The target was a bacterial DUF3224 domain-containing protein.

Target sequence: MDLSHPDGTGTVTITGVTIDEAGITYNFEGPIEGYGTAYITQYWRPVDAEKSRGTMEGEARILFDDGTLAASPLRGTFRRDGTSAKLYFTDSVSNGDMNFVSWDVDFIGKNVTVKYFSLNS

Starting minibinder: MEEKELTLEEALKYLDVEDPFQFFQAVDDALAKGYIILEITDDYLELEEPNGKIVRYDLKTKEFEVIKEN

Predicted structure:
Amino acid sequence: MDLSHPDGTGTVTITGVTIDEAGITYNFEGPIEGYGTAYITQYWRPVDAEKSRGTMEGEARILFDDGTLAASPLRGTFRRDGTSAKLYFTDSVSNGDMNFVSWDVDFIGKNVTVKYFSLNS
Amino acid sequence: MEEKELTLEEALKYLDVEDPFQFFQAVDDALAKGYIILEITDDYLELEEPNGKIVRYDLKTKEFEVIKEN
């Protein structure tokens, strides 16, 4: 599959930020094309002194329009650049889907552009 | 897939990263080994090793380039 053509896109927004000494918990929600409404929690743990990059672990719940609920663990990395961040991660959805996912985060606007690349097609 | 643990470099050599399934597995393997994914494009993966070394893997030639030594 060509990495330049995502299988779907979405927009999620930052709805919560909890900061502790070791990292930051972010909450997100929003629609993702081909899925329903996603509710996502991620924990970002920096690996450098400037806290500019590190690991991400998370969980997603996807509520489809028909009321079906899917779930996925998330695992990946983040890299911050000023007021933006880039994430790369994989998911394994309880409905059997597996995706490679790319996020572009705008912290000031609290917006995330989601691109996913499905193994199912 | 593999019965013994390979380094990321060894695993990538054996996988066709143009195959979506194998690409997903390569990314997942890098994450499991503690790599930070700095950039992914159609042409390369740029990765930071846990020790701070940065490498770029050319997805077409399957060759590694060291961008920064640790």
């Amino acid at each position: 599959m060509d990495l330049s053509h995502p299988d779907g896109t979405g927009t999620v927004t930052i709805t919560g930020v909890t900061i502790d000494e070791a990292g930051i918990t972010y909450n997100f929600e929003g629609p993702i094309e081909g899925y329903g409404t996603a509710y996502i929690t991620q924990y970002w743990r920096p690996v450098d002194a400037e806290k500019s990059r590190g690991t991400m672990e998370g969980e997603a719940r996807i509520l489809f329009d028909d009321g079906t609920l899917a779930a996925s663990p998330l695992r990946g990395t983040f890299r911050r650049d000023g007021t933006s961040a880039k994430l790369y991660f994989t998911d394994s959805v309880s409905n059997g889907d597996m995706n490679f996912v790319s996020w572009d985060v705008d912290f000031i606007g609290k917006n995330v552009t989601v691109k996913y690349f499905s193994l199912n097609s | 897939m593999e019965e013994k643990e390979l380094t990321l470099e060894e695993a990538l050599k054996y996988l066709d990263v143009e195959d979506p399934f194998q690409f997903f597995q390569a990314v997942d393997d890098a994450l499991a080994k503690g790599y930070i994914i700095l950039e992914i494009t159609d042409d390369y993966l740029e990765l930071e090793e846990p020790n701070g070394k940065i490498v770029r893997y050319d997805l077409k030639t399957k060759e590694f380039e060291v961008i920064k030594e640790n």

All structures and outcomes here were computed predictions, untested by experiment.

## Variant 1: I36P and E39K

With I36P and E39K, predicted binding fell sharply, and no reliable complex emerged. Ile36, in the binder's first strand, had rested against target Val47, Gly54 and Thr77, while neighboring Glu39 only grazed target Tyr88. Proline may have distorted the strand, but its effect could not be separated from the charge reversal.

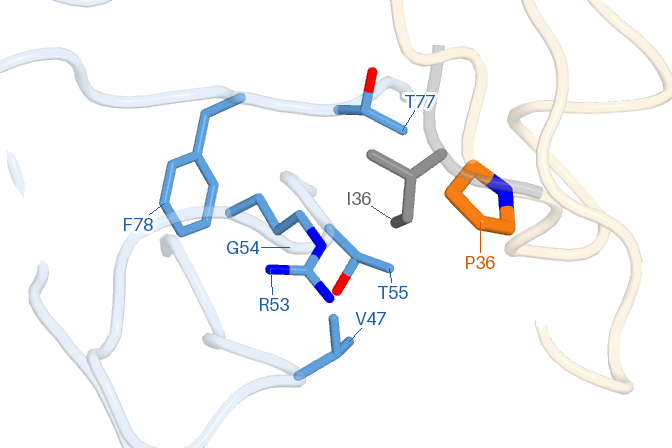
I36P overlaid on the earlier pose near target Val47, Gly54 and Thr77, with the old side chain gray, the new orange and target residues blue. These views use one predicted model apiece and draw its polar contacts as dashes; the discussion ignores those that don't recur across predictions.

## Variant 2: I36A and D42K

Following I36A and D42K, the modelled complex was much less stable, with no dependable pose. Lysine in the binder's loop might have relieved the repulsion between Asp42 and target Asp2, but it came with the loss of most of Ile36's nonpolar bulk. Either replacement could have been responsible.

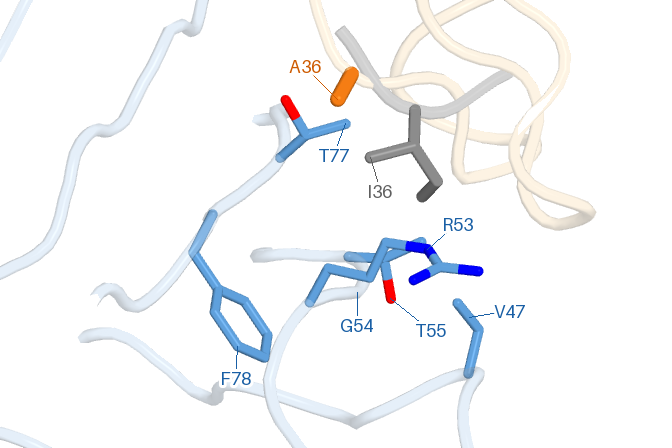
I36A near target Val47, Gly54 and Thr77.

## Variant 3: L38M

After L38M, the binder showed a loss in predicted affinity and no settled placement. Leu38, in the first strand, had lain against target Arg79 and hydrogen-bonded to it through the backbone. Flexible methionine perhaps supported this arrangement less well.

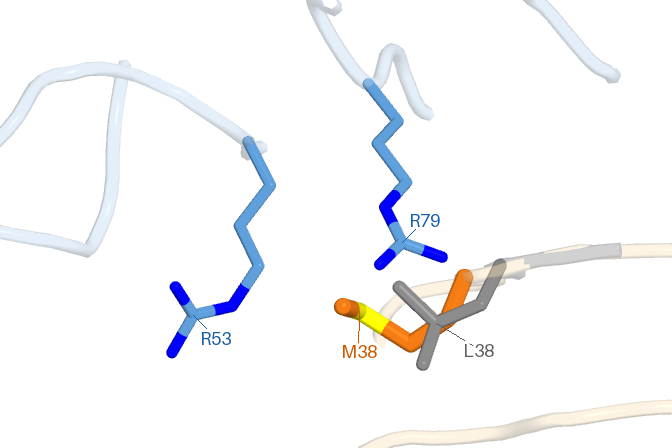
L38M near target Arg53 and Arg79.

## Variant 4: F21L and T41I

The F21L/T41I variant behaved as a much weaker binder in the prediction, and its pose was uncertain. Phe21, on the binder's second helix, had covered target Leu119, whereas loop residue Thr41 only brushed target Leu3. Losing the aromatic ring was a plausible, though unisolated, cause.

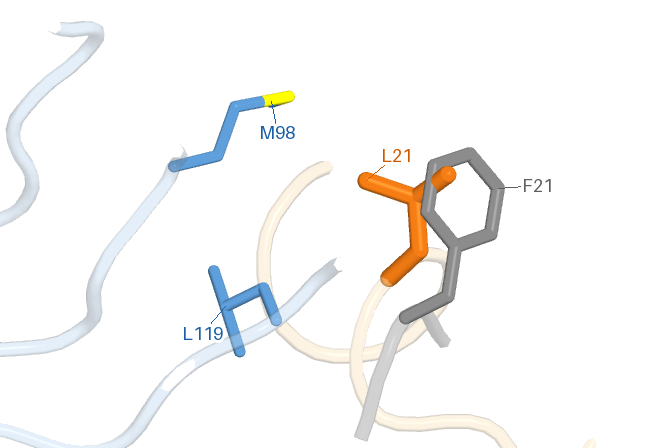
F21L near target Met98 and Leu119.

## Variant 5: E18G and F24Y

With E18G and F24Y, predicted binding stayed about level, and the starting sequence remained the working design. On the second helix, Tyr24 kept phenylalanine's contacts with target Thr90, Met98, Asn99 and Leu119, adding a hydrogen bond to the target's Asp91 backbone. Binder loop position 18 stayed marginal to target Met1.

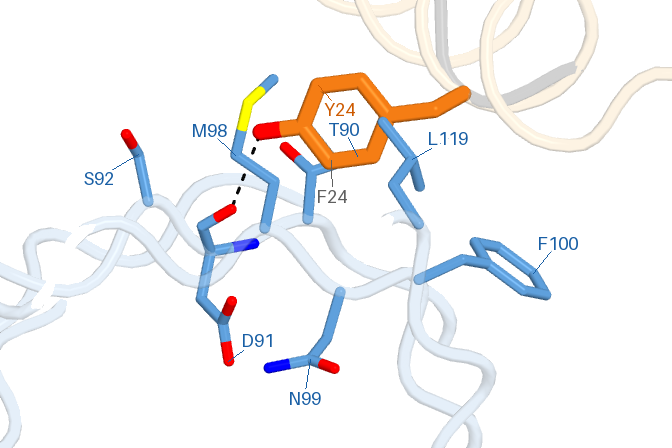
F24Y among target Thr90, Asp91, Met98, Asn99 and Leu119.

## Variant 6: P20K

Following P20K, the modelled complex was more stable, and this became the working design. Pro20, early in the second helix, had scarcely reached target Met1 and Leu119. Lysine's long chain lay along Met1 and formed a salt bridge with target Asp7, which probably explained the gain. Binder Phe24 also reached target Phe100, and binder Asp28 paired with target Arg75.

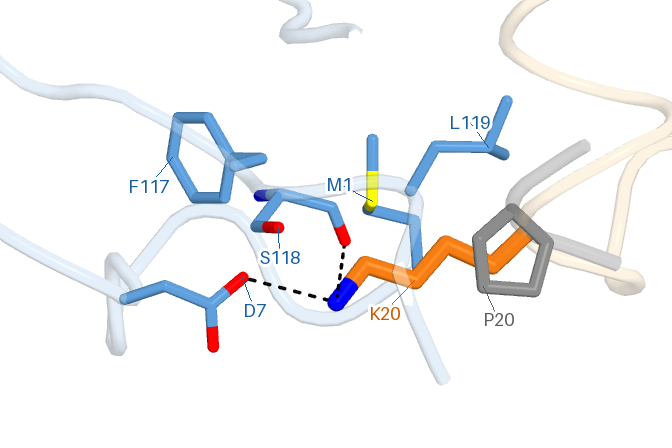
P20K near target Met1, Asp7 and Leu119.

## Variant 7: I37D

After I37D, the binder showed a large loss in predicted affinity, and no trustworthy pose remained. Ile37, in the first strand, had made a backbone hydrogen bond to target Thr77 and leaned on target Tyr88. Aspartate, charged and a poor strand former, likely suited neither role.

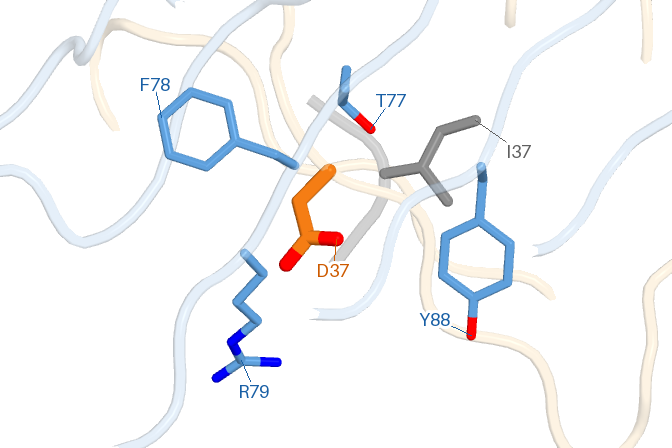
I37D overlaid on the earlier pose near target Thr77 and Tyr88.

## Variant 8: D42Q

Variant D42Q was predicted to bind about as well as the working design and was not kept. Glutamine removed the like charge beside target Asp2, retained the hydrogen bond to the target's Leu3 backbone and added one to that of Met1. Binder Ile40 lost contact with Leu3, possibly offsetting this.

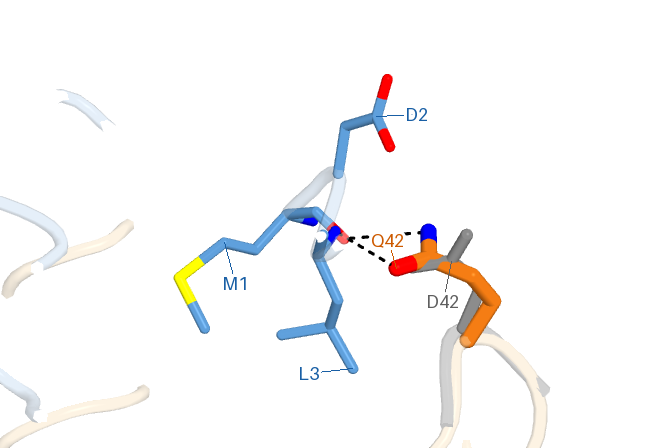
D42Q beside target Met1, Asp2 and Leu3.

## Variant 9: F24L and E39K

With F24L and E39K, predicted binding dropped steeply, leaving no credible complex. Binder Phe24 had spanned target Thr90, Met98, Asn99, Phe100 and Leu119, a patch leucine might underfill. However, E39K had also appeared in variant 1 and could have contributed to both losses.

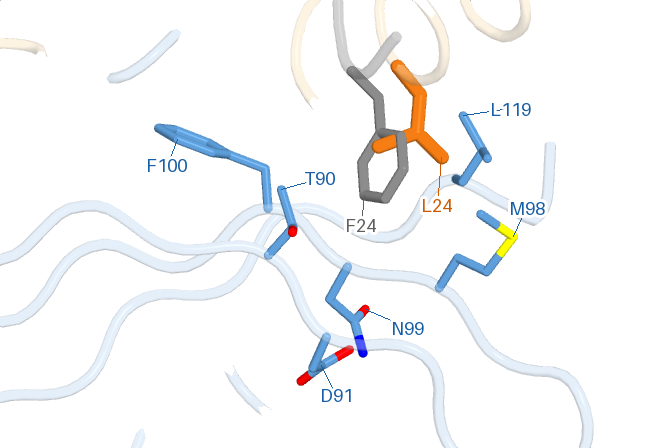
F24L overlaid on the earlier pose among target Thr90, Met98, Asn99, Phe100 and Leu119.

## Variant 10: K20E

Following K20E, the modelled complex was less stable. Glutamate gave up the target Asp7 salt bridge and Met1 contact, only skimming target Ser118, Leu119 and Asn120. Binder Leu38 also lost its packing with target Arg79, and binder Ile40 its backbone hydrogen bond to target Tyr88. The reversal supported a preference for positive charge here.

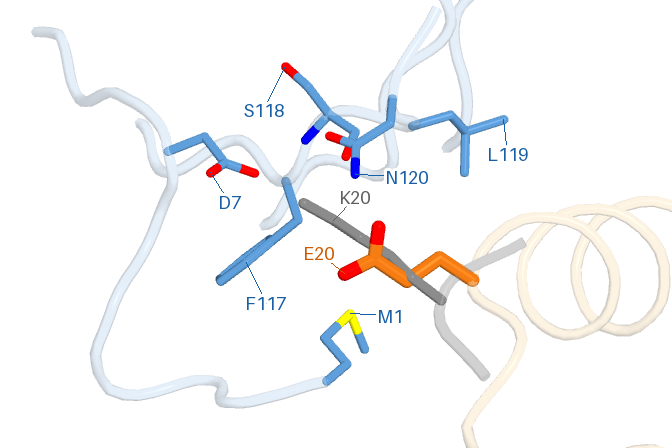
K20E near target Met1, Asp7, Ser118, Leu119 and Asn120.

## Variant 11: L31S and I36V

After L31S and I36V, the binder showed a loss in predicted affinity. On the second helix, Ser31 kept leucine's contact with target Gly76, hydrogen-bonded to its backbone and touched target Arg75. The shorter Val36 kept target Gly54 but lost Val47 and Thr77. Reduced nonpolar bulk at either position may have outweighed the new bond.

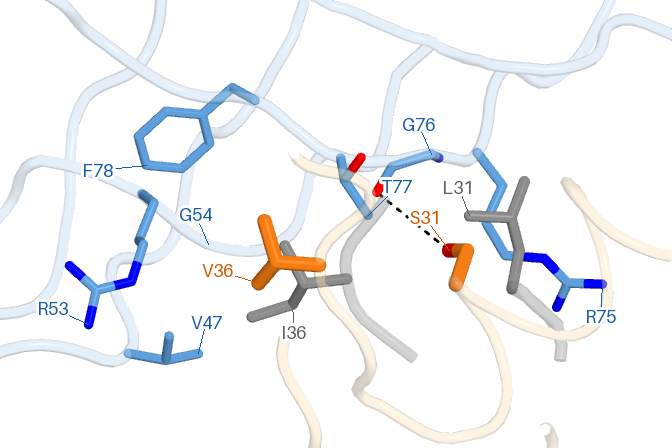
I36V and L31S near target Val47, Gly54, Arg75, Gly76 and Thr77.

## Variant 12: L31I and I40V

The L31I/I40V variant behaved as an improved binder in the prediction and became the working design. Ile31 touched target Arg75 as well as Gly76. In the first strand, Val40 let go of target Leu3 but kept Tyr88 and Phe100. Binder Val27 gained contact with target Thr90, while binder Asp28 lost its salt bridge. Neither replacement could be credited alone.

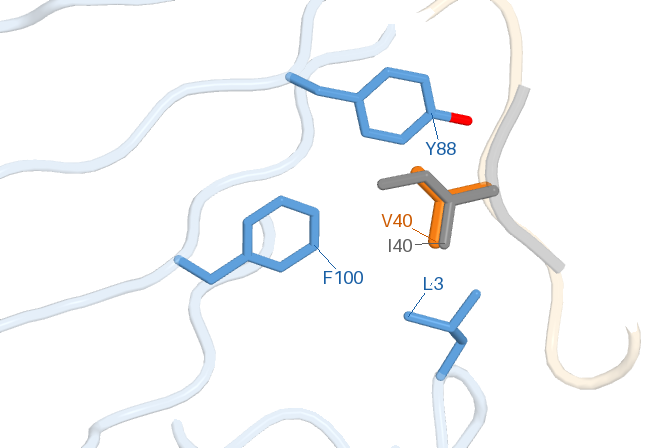
I40V near target Leu3, Tyr88 and Phe100.

## Variant 13: I31Q

With I31Q, predicted binding went down markedly. Glutamine kept target Gly76 and hydrogen-bonded to the target's Tyr88 backbone, but lost Arg75, and binder Val27 separated from target Thr90. As with serine, a new hydrogen bond accompanied a poorer result, suggesting that this site favored a nonpolar side chain.

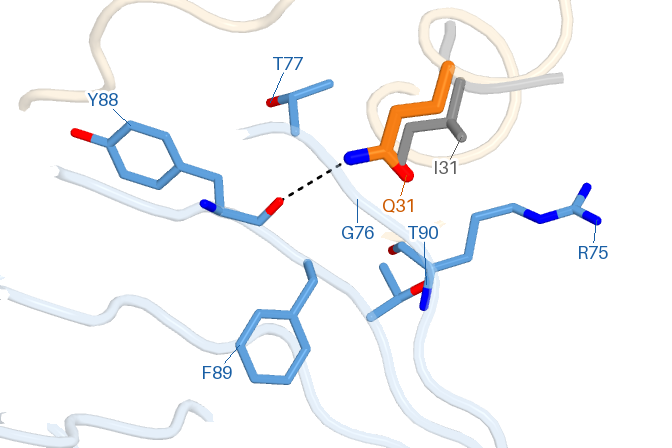
I31Q near target Arg75, Gly76 and Tyr88.

## Variant 14: V27W and E48Q

Following V27W and E48Q, the modelled complex was far less stable and had no well-defined pose. Val27, on the second helix, had sat against target Thr90 and Phe100, where tryptophan may have been too bulky. Neutralizing Glu48, in the binder's second strand, also removed its salt bridge with target Arg53, so the cause remained ambiguous.

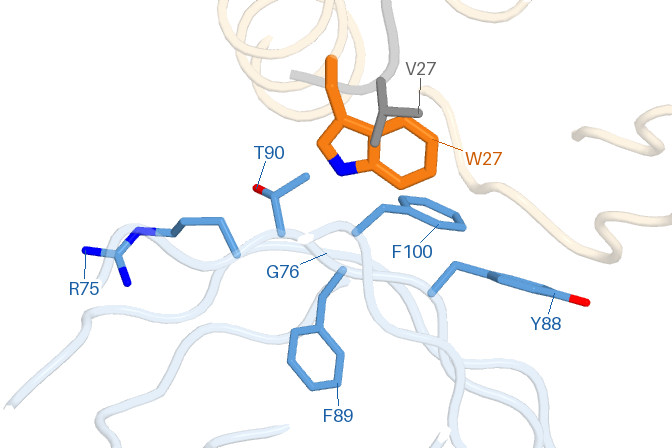
V27W near target Tyr88, Thr90 and Phe100.

## Variant 15: A32S and I36L

After A32S and I36L, the binder showed a gain in predicted affinity, and both were carried forward. On the second helix, Ser32 hydrogen-bonded to target Arg75, where alanine had made no lasting contact. Leu36 extended isoleucine's footprint on target Gly54 and Thr77 to Arg53 and Thr55. Binder Asp28 also regained its salt bridge with Arg75. Either replacement might have driven the gain.

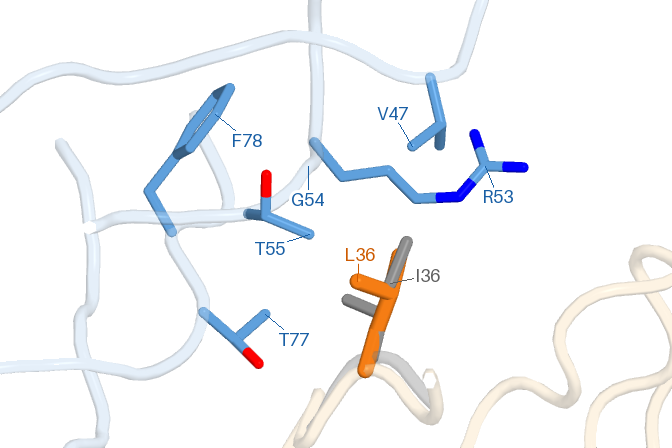
I36L near target Arg53, Gly54, Thr55 and Thr77.

## Variant 16: V27L

Variant V27L behaved as a weaker binder in the prediction. Leucine touched target Phe100 just as valine had, but binder Phe23 lost its own contact with that ring. Leucine's branched tip may have crowded its neighbor on the helix.

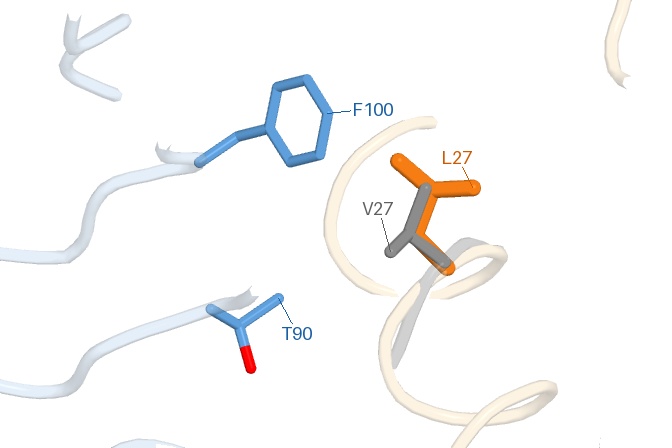
V27L near target Thr90 and Phe100.

## Variant 17: V17F and L38D

With V17F and L38D, predicted binding fell substantially. Binder loop residue 17 lost its backbone hydrogen bond with target Met1. Asp38 traded leucine's packing on target Arg79 for a salt bridge, and binder Glu48 also paired with that arginine, while binder Glu46 lost its pairing. Binder Ser32 lost its bond to target Arg75. The new charge pairs apparently did not compensate, though neither replacement was tested alone.

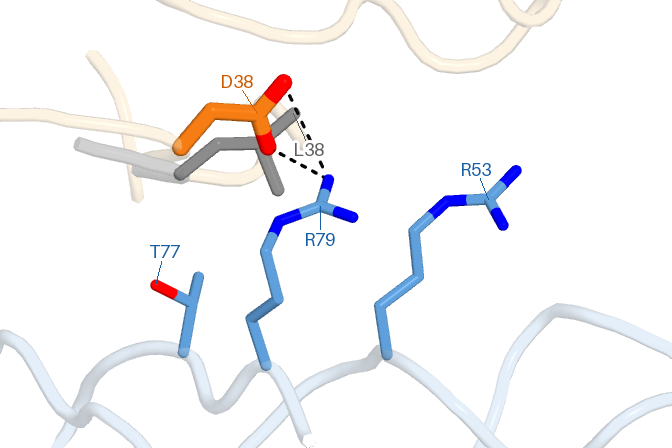
L38D near target Arg53, Thr77 and Arg79.

## Variant 18: V27M

Following V27M, the modelled complex was more stable, and the replacement was kept. Methionine met target Phe100, as valine and leucine had, so the contacts did not explain the gain. Its slender, flexible chain may have fitted where leucine and tryptophan fitted less well.

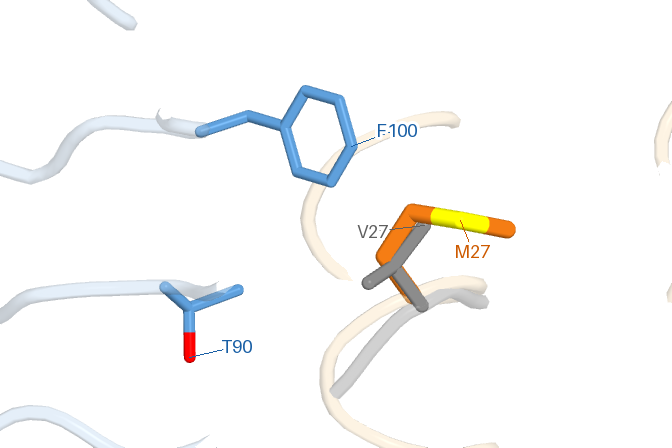
V27M near target Thr90 and Phe100.

## The best design and what the target favored

The best design combined P20K, V27M, L31I, A32S, I36L and I40V. It was predicted to bind far better than the start, with a confidently modelled interface.

Final sequence: MEEKELTLEEALKYLDVEDKFQFFQAMDDAISKGYLILEVTDDYLELEEPNGKIVRYDLKTKEFEVIKEN

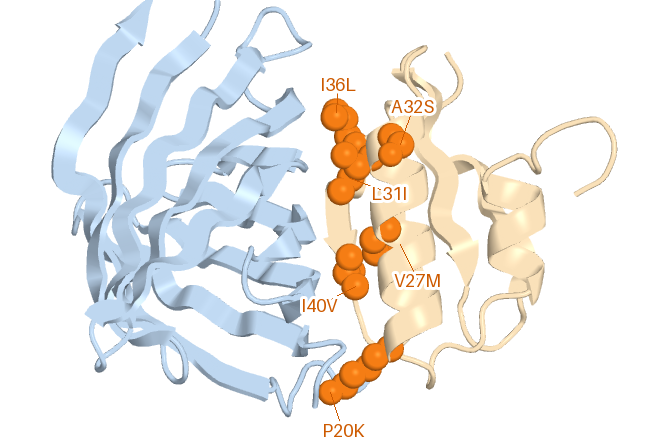
The final complex, with the target pale blue, the binder pale orange and side chains changed from the start as orange spheres.

The predictions favored a largely nonpolar helix face. Binder Phe21 and Phe23 met target Leu119 and Phe100 respectively, with an aromatic residue at 24 over target Thr90, Met98 and Asn99. Methionine was preferred at 27 against target Phe100, and isoleucine suited 31 against target Arg75 and Gly76.

Along the binder's first strand, they favored aliphatic side chains: Leu36 over target Gly54 and Thr77, Ile37 and Val40 against target Tyr88, and Leu38 against target Arg79. Backbone hydrogen bonds from binder positions 17, 37 and 40 accompanied this packing. Around it, the favored design paired binder Lys20 with target Asp7, Asp28 and Ser32 with target Arg75, Glu46 with target Arg79, and Glu48 with target Arg53.

Single replacements argued against an acid at binder position 20 or 37, leucine at 27, glutamine at 31 and methionine at 38. Paired replacements argued more tentatively against proline or smaller residues at 36, leucine at 21 or 24, tryptophan at 27, aspartate at 38 and lysine at 39. Overall, the predictions favored well-fitted nonpolar packing, with polar partners added around it rather than in its place.